The starting design was an antibody Fv modelled against UPF0235 protein GX298_08445 from Planctomycetota, with its loops lying across the target's strands and an adjoining helix.

Starting design: VH: EVQLAESGGGLVQPGGSLRLSCAASGFTLSRYYMHWVRQVTGNGLEWVSTIRQWGNKFYSDSVKGRFTVSRENAKNALFLQINGLRAGDTAVYYCARELRNSYAALELWGRGTLVTVSS VL: DIQMTQSPSSLSASLGDRVTITCRASQTDFNFLNWYQQKPGKAPKLLIYGASFLAIGVPSRFSGSGSGTDFTLTISSLQPEDFATYYCQQPVFDEKYTFGQGTRLEIK

Target: MSKRADKTADTSEVSPVPFARFTVKVVPGSSRTQCCGVHDGMMRIRLAAPPEKGKANKALIAYLAGLLSVKKNAVRILSGQAAPIKQIVVEGLDDATVTACLDRATS

Computed backbone of the complex, before any changes:
Amino acid sequence: MSKRADKTADTSEVSPVPFARFTVKVVPGSSRTQCCGVHDGMMRIRLAAPPEKGKANKALIAYLAGLLSVKKNAVRILSGQAAPIKQIVVEGLDDATVTACLDRATS
Amino acid sequence: EVQLAESGGGLVQPGGSLRLSCAASGFTLSRYYMHWVRQVTGNGLEWVSTIRQWGNKFYSDSVKGRFTVSRENAKNALFLQINGLRAGDTAVYYCARELRNSYAALELWGRGTLVTVSS
Amino acid sequence: DIQMTQSPSSLSASLGDRVTITCRASQTDFNFLNWYQQKPGKAPKLLIYGASFLAIGVPSRFSGSGSGTDFTLTISSLQPEDFATYYCQQPVFDEKYTFGQGTRLEIK
Repeated sequence: MSKRADKTADTSEVSPVPFARFTVKVVPGSSRTQCCGVHDGMMRIRLAAPPEKGKANKALIAYLAGLLSVKKNAVRILSGQAAPIKQIVVEGLDDATVTACLDRATS
Repeated sequence: EVQLAESGGGLVQPGGSLRLSCAASGFTLSRYYMHWVRQVTGNGLEWVSTIRQWGNKFYSDSVKGRFTVSRENAKNALFLQINGLRAGDTAVYYCARELRNSYAALELWGRGTLVTVSS
Repeated sequence: DIQMTQSPSSLSASLGDRVTITCRASQTDFNFLNWYQQKPGKAPKLLIYGASFLAIGVPSRFSGSGSGTDFTLTISSLQPEDFATYYCQQPVFDEKYTFGQGTRLEIK
């Protein structure tokens, strides 16, 4: 954690908003959306979503937002919109918090 | 006291290999994104590799396929296996810890270890 | 290869001068632009992160600004310990990282 830097570093009176960046792999064939554990540095997520690609991404964002207790607009897909491997950013949580939450959600 | 300490540099022939080590003290290395950055004497900084909390790994194009980053959590240490060494790989190699707020800033640096590839 | 361009490459300045160094970043999704100071024989030291946030222990004469592709590091009143090389840095596509070529600040 960046201790004093969050409070003393700038012209702002508030600490910088934290972000978390992580990789997911969307895996096929699920009646229910769930975290399936980390493999090759990626959280595998089985996604229960309609076949249309845009609906799958919306379902993933909604799942992660709910799981992490953040608003949907705080969760964004940085890359991989059309691919199973996706880079995710979450505004408002740091890497350690997200990692712990996703690990707990597994199994 | 929070520190990073690199070791394992030295003189090596072209095509040779070295294993660089970075020992972390005062913090748990696996909770952070960790990096290798190198610097040719008198020149700028070049990012080499990253390993993230879940163990996914990223490399610059200049080293991909030749270098492998890893860590050993029991030793609280980061490693860089550097193979197929060329004259252009001669540099001081730093390990660095990324600020956890994910601004991708490298907040803590070791003192570096020198790799020299002789011709 | 994606590259960042710093200006100037070098400059000479006197104690007490206001110094401005600029960085033109490659286009990215975020303003995650960071600044480092490096003295000869030493490792780099983080000065500014996220374009404008001062790192712990960095004097308030250092400031950062900018967004998009144009970023600035300012030293409001140059001190003897500020003579060093300065680098900007940014994460880029595919989770890679890029440094600027550096700006060498020398005593006049």

Binder residues are marked heavy or light and numbered sequentially along each chain; all other residues are the target's. Heavy Trp54 sat among Phe22, Val38, Gly41, Met43, Thr99 and Leu102. Heavy CDR3 followed the stretch from Pro16 to Phe19, while heavy Glu98 and light Tyr97 engaged Arg21. Every structure and effect on binding was computed by a structure prediction model, not measured. Each variant was made from, and compared with, the best design so far, called the parent sequence.

Note on heavy E98K: predicted binding went down. The glutamate had formed a salt bridge with Arg21, and lysine probably replaced that attraction with repulsion, although the variant could not be placed reliably on the target.

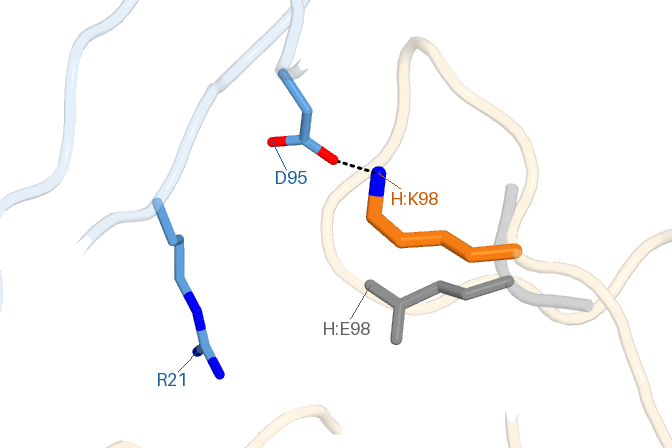
Heavy E98K beside Arg21 and Asp95, with the old side chain gray, the new one orange and target residues blue. These views use one predicted model apiece and draw its polar contacts as dashes; the text follows the consensus of the predictions, so the two can differ.

The binding prediction for light F30E with light S52L was a large loss. Light Phe30 had rested against Arg76, Leu78 and Val89, whereas light Ser52 had no steady contact. Putting a charge on that partly hydrophobic patch was the likelier cause, but neither change was isolated and no dependable pose emerged.

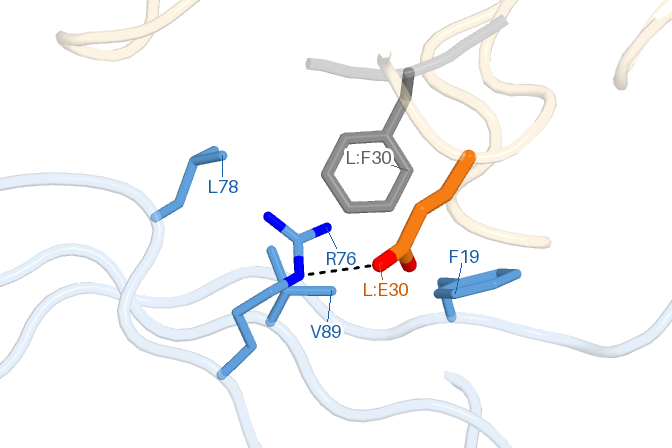
Light F30E near Phe19, Arg76, Leu78 and Val89.

Introducing heavy S102T and light Y49W sharply decreased predicted affinity. Heavy Ser102 had hydrogen-bonded to Asp95 and the Phe19 backbone, and light Tyr49 had lain against Pro16. Either larger replacement may have crowded the interface, but the resulting complex was too uncertain to tell.

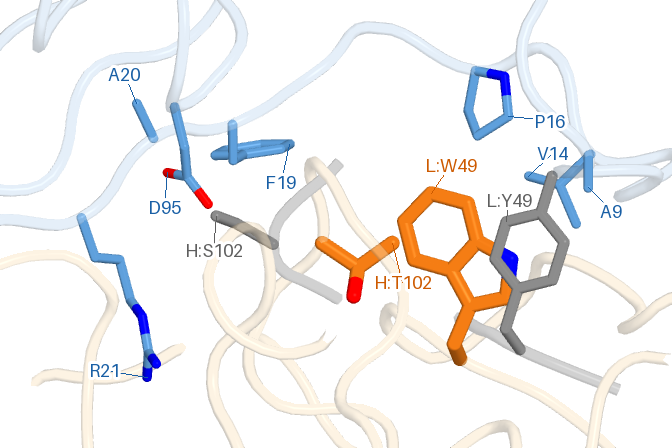
Heavy S102T and light Y49W, with Pro16, Phe19, Arg21 and Asp95.

With light P91L, predicted binding went up greatly. The proline had made no steady contact, while leucine reached Arg21, plausibly covering the nonpolar stem of its side chain. Heavy Tyr33 also closed against Arg21, and heavy Arg52 and heavy Trp54 gained hydrogen bonds to Thr23 and Thr99 respectively, though heavy Asn101 left Pro18. This became the parent sequence.

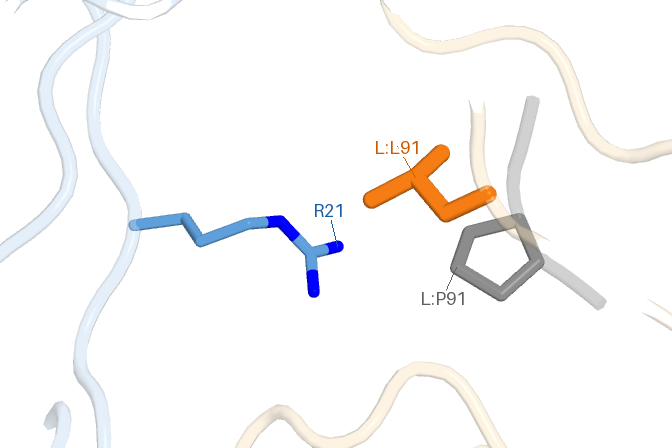
Light P91L beside Arg21.

The computed call for light D29V with light D94L was a large loss. Light Asp29 had bonded to Arg76 through its own backbone, and light Asp94 had only grazed Ser79. The variant had no trustworthy pose, and these modest contacts did not explain so steep a fall.

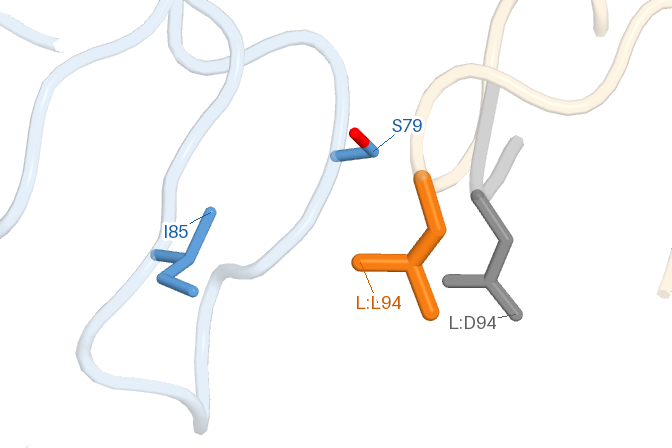
Light D94L near Ser79 and Ile85.

Introducing heavy N56Y increased modelled affinity. Asparagine had hydrogen-bonded to Thr23 and touched Gly41; tyrosine gave up the bond but spread over Thr23, Gly41, Met42 and Ile85. The ring's broader coverage apparently outweighed the lost bond, and the change was kept.

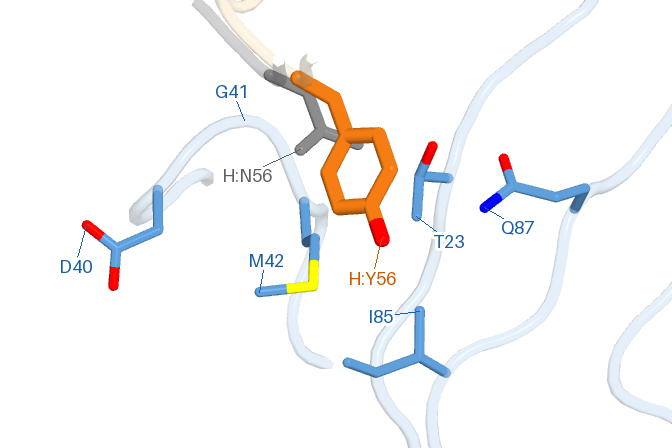
Heavy N56Y among Thr23, Gly41, Met42 and Ile85.

Note on heavy R100K: predicted binding stayed about level. Arginine had merely brushed Asp95, and lysine found no lasting partner, suggesting that neither side chain contributed much. Heavy Asn101 gained a hydrogen bond to Asp95, but the parent sequence stood.

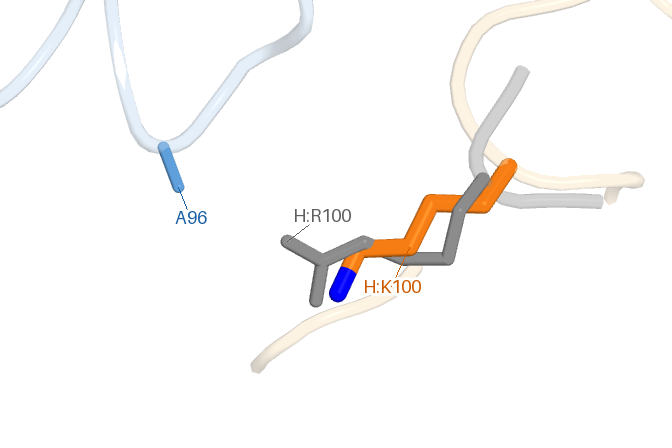
Heavy R100K near Ala96.

The binding prediction for heavy R52Q with heavy N101T was a gain. Glutamine kept the arginine's hydrogen bonds to Thr23 and Gln87 while removing a positive charge beside Arg21. Threonine preserved the backbone pairing with Phe19 and restored contact with Pro18. Less repulsion, closer packing or both may have helped, and the pair was carried forward.

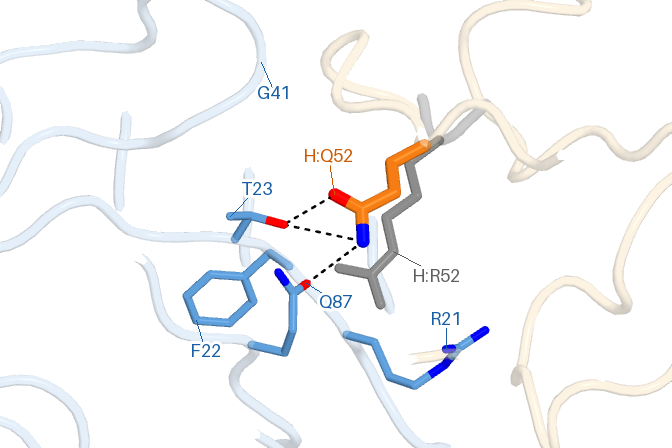
Heavy R52Q with Arg21, Thr23 and Gln87.

Introducing light F93G left expected affinity essentially unchanged. The ring had had no steady target contact to lose, and glycine only skimmed Leu78 and Ser79. Light Asp94 gained a hydrogen bond to Ser79, while heavy Tyr56 lost Ile85. The change was not kept.

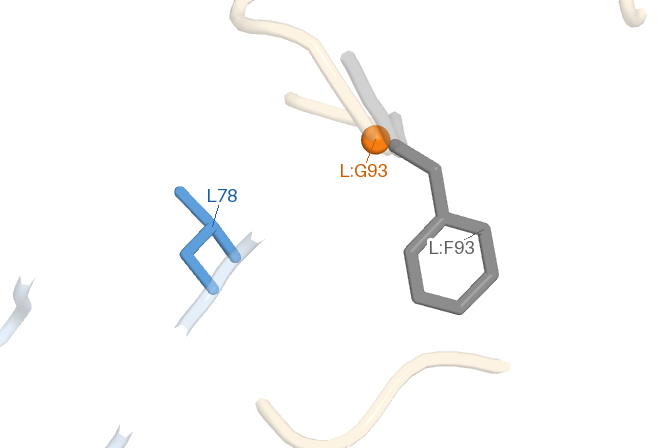
Light F93G near Leu78.

With heavy Y33F and heavy R100G, predicted binding went up. Phenylalanine stayed against Arg21 but lacked the tyrosine's hydrogen bonds to the Arg21 and Phe22 backbone. Glycine replaced a loosely engaged arginine and bonded backbone to backbone with Asp95, perhaps thanks to its flexibility. Heavy Trp54 lost its bond to Thr99, and heavy Tyr103 left Pro16. Both changes entered the parent sequence, their separate effects unknown.

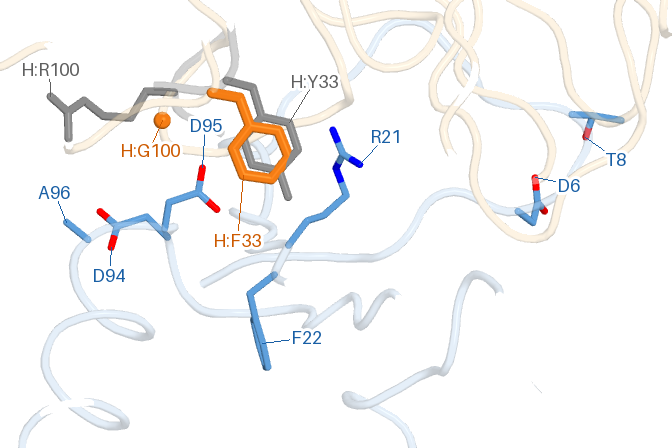
Heavy Y33F and heavy R100G, with Arg21, Phe22, Asp94, Asp95 and Ala96.

The computed call for light F32V was no real change. Valine lost the ring's contact with Phe19, while light Phe30 traded Arg76 for Arg21. The lost contact seemed dispensable or compensated, and the parent sequence was retained.

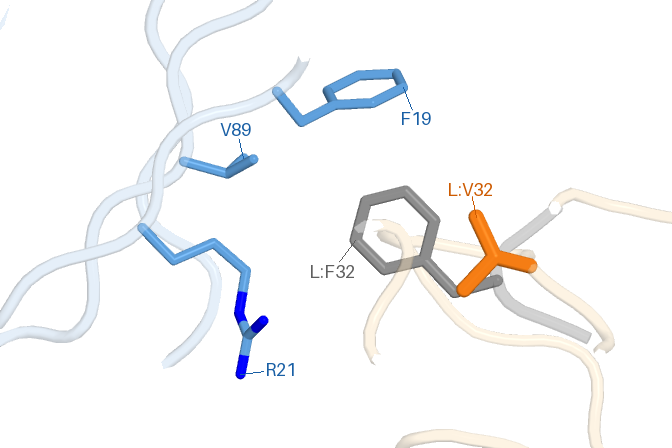
Light F32V near Phe19, Arg21 and Val89.

Introducing light F53Y left predicted affinity about where it was. Both rings leaned on Pro16, and the added hydroxyl found no partner. The phenylalanine stayed.

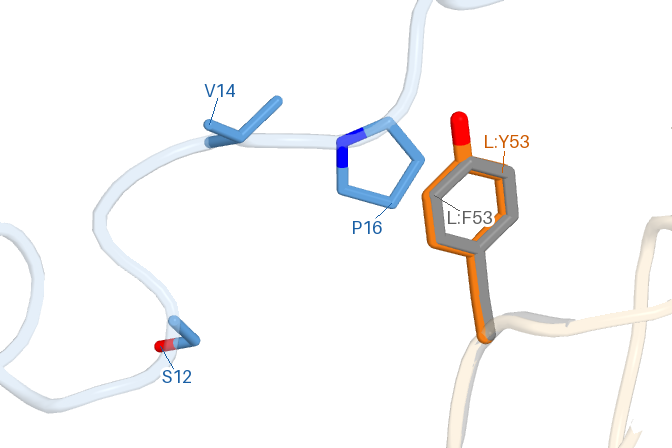
Light F53Y with Ser12, Val14 and Pro16.

Note on light F32L with light Y97R: modelled binding went down. Leucine maintained contact with Phe19, but arginine replaced the tyrosine's hydrogen bond to Arg21 with a nearby like charge. Since light position 32 had tolerated valine, the arginine was the more probable cause.

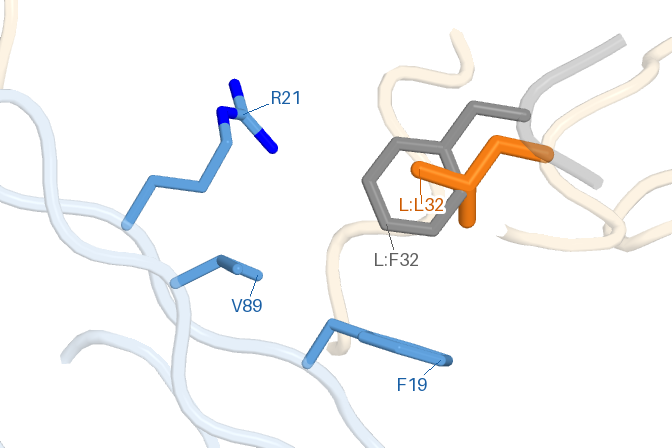
Light F32L near Phe19, Arg21 and Val89.

The binding prediction for heavy F33K with heavy S102G was little change. Lysine still lay along Arg21, bonded to its backbone and formed a salt bridge with Asp95, but brought two positive charges together. Glycine lost the serine's hydrogen bond to Arg21 and most of its contact with Phe19. Gains and losses may have cancelled, and neither change was adopted.

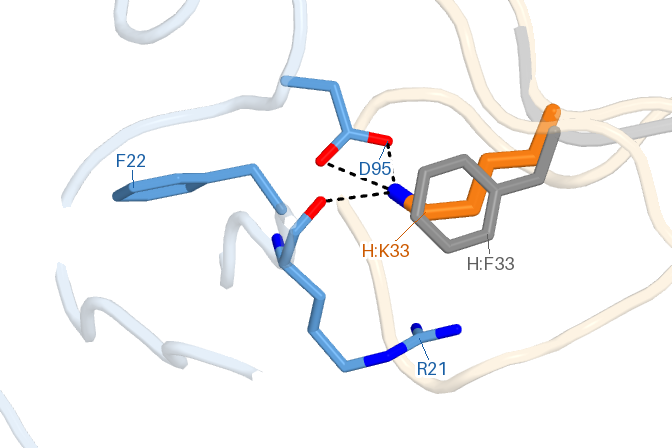
Heavy F33K with Arg21, Phe22 and Asp95.

Introducing heavy S102K and light F32Y greatly decreased predicted affinity. Lysine exchanged the serine's bond to Arg21 for a salt bridge with Glu91, and tyrosine lost the contact with Phe19. The binder shifted, breaking the backbone bonds from heavy Gly100 to Asp95 and from heavy Thr101 to Phe19, which probably cost more than the salt bridge returned.

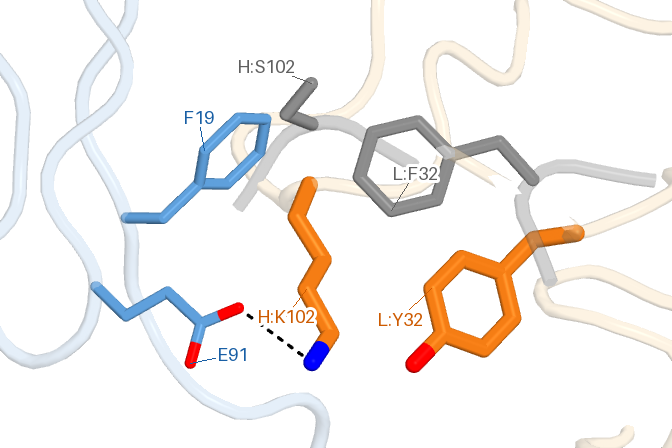
Heavy S102K and light F32Y near Phe19 and Glu91, with the old binder laid onto the new pose.

The best design combined light P91L with heavy Y33F, R52Q, N56Y, R100G and N101T. It was predicted to bind far better than the start, with a confidently modelled interface.

Final design: VH: EVQLAESGGGLVQPGGSLRLSCAASGFTLSRYFMHWVRQVTGNGLEWVSTIQQWGYKFYSDSVKGRFTVSRENAKNALFLQINGLRAGDTAVYYCARELGTSYAALELWGRGTLVTVSS VL: DIQMTQSPSSLSASLGDRVTITCRASQTDFNFLNWYQQKPGKAPKLLIYGASFLAIGVPSRFSGSGSGTDFTLTISSLQPEDFATYYCQQLVFDEKYTFGQGTRLEIK

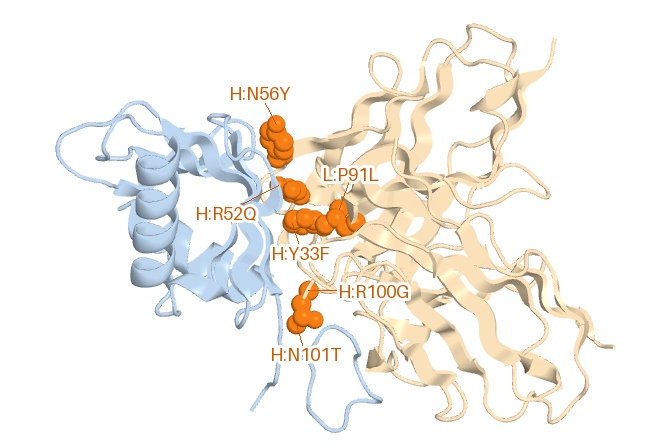
The whole final complex, with the target pale blue, the binder pale orange and side chains that differ from the start as orange spheres.

Overall, the predictions favored surrounding Arg21 with complementary chemistry: acids at heavy 98 and light 95, hydroxyls at heavy 102 and light 97, and nonpolar side chains at light 91 and heavy 33. Neutral glutamine at heavy 52 suited Thr23 and Gln87. Aromatic rings covered the flanking surfaces: heavy Trp54, never varied, between strands and helix, heavy Tyr56 over Met42 and Ile85, light Phe30 at Val89, heavy Tyr103 at Phe19, and light Tyr49 and light Phe53 at Pro16. They also favored compact residues at heavy 100 to 102, with backbone bonds to Asp95 and Phe19.

The main thing to avoid was positive charge beside Arg21, tolerated in the variant where it also reached Asp95. Variants that enlarged heavy 102, put an acid at light 30 or made light 29 and 94 hydrophobic also fared poorly, though that evidence came only from paired changes.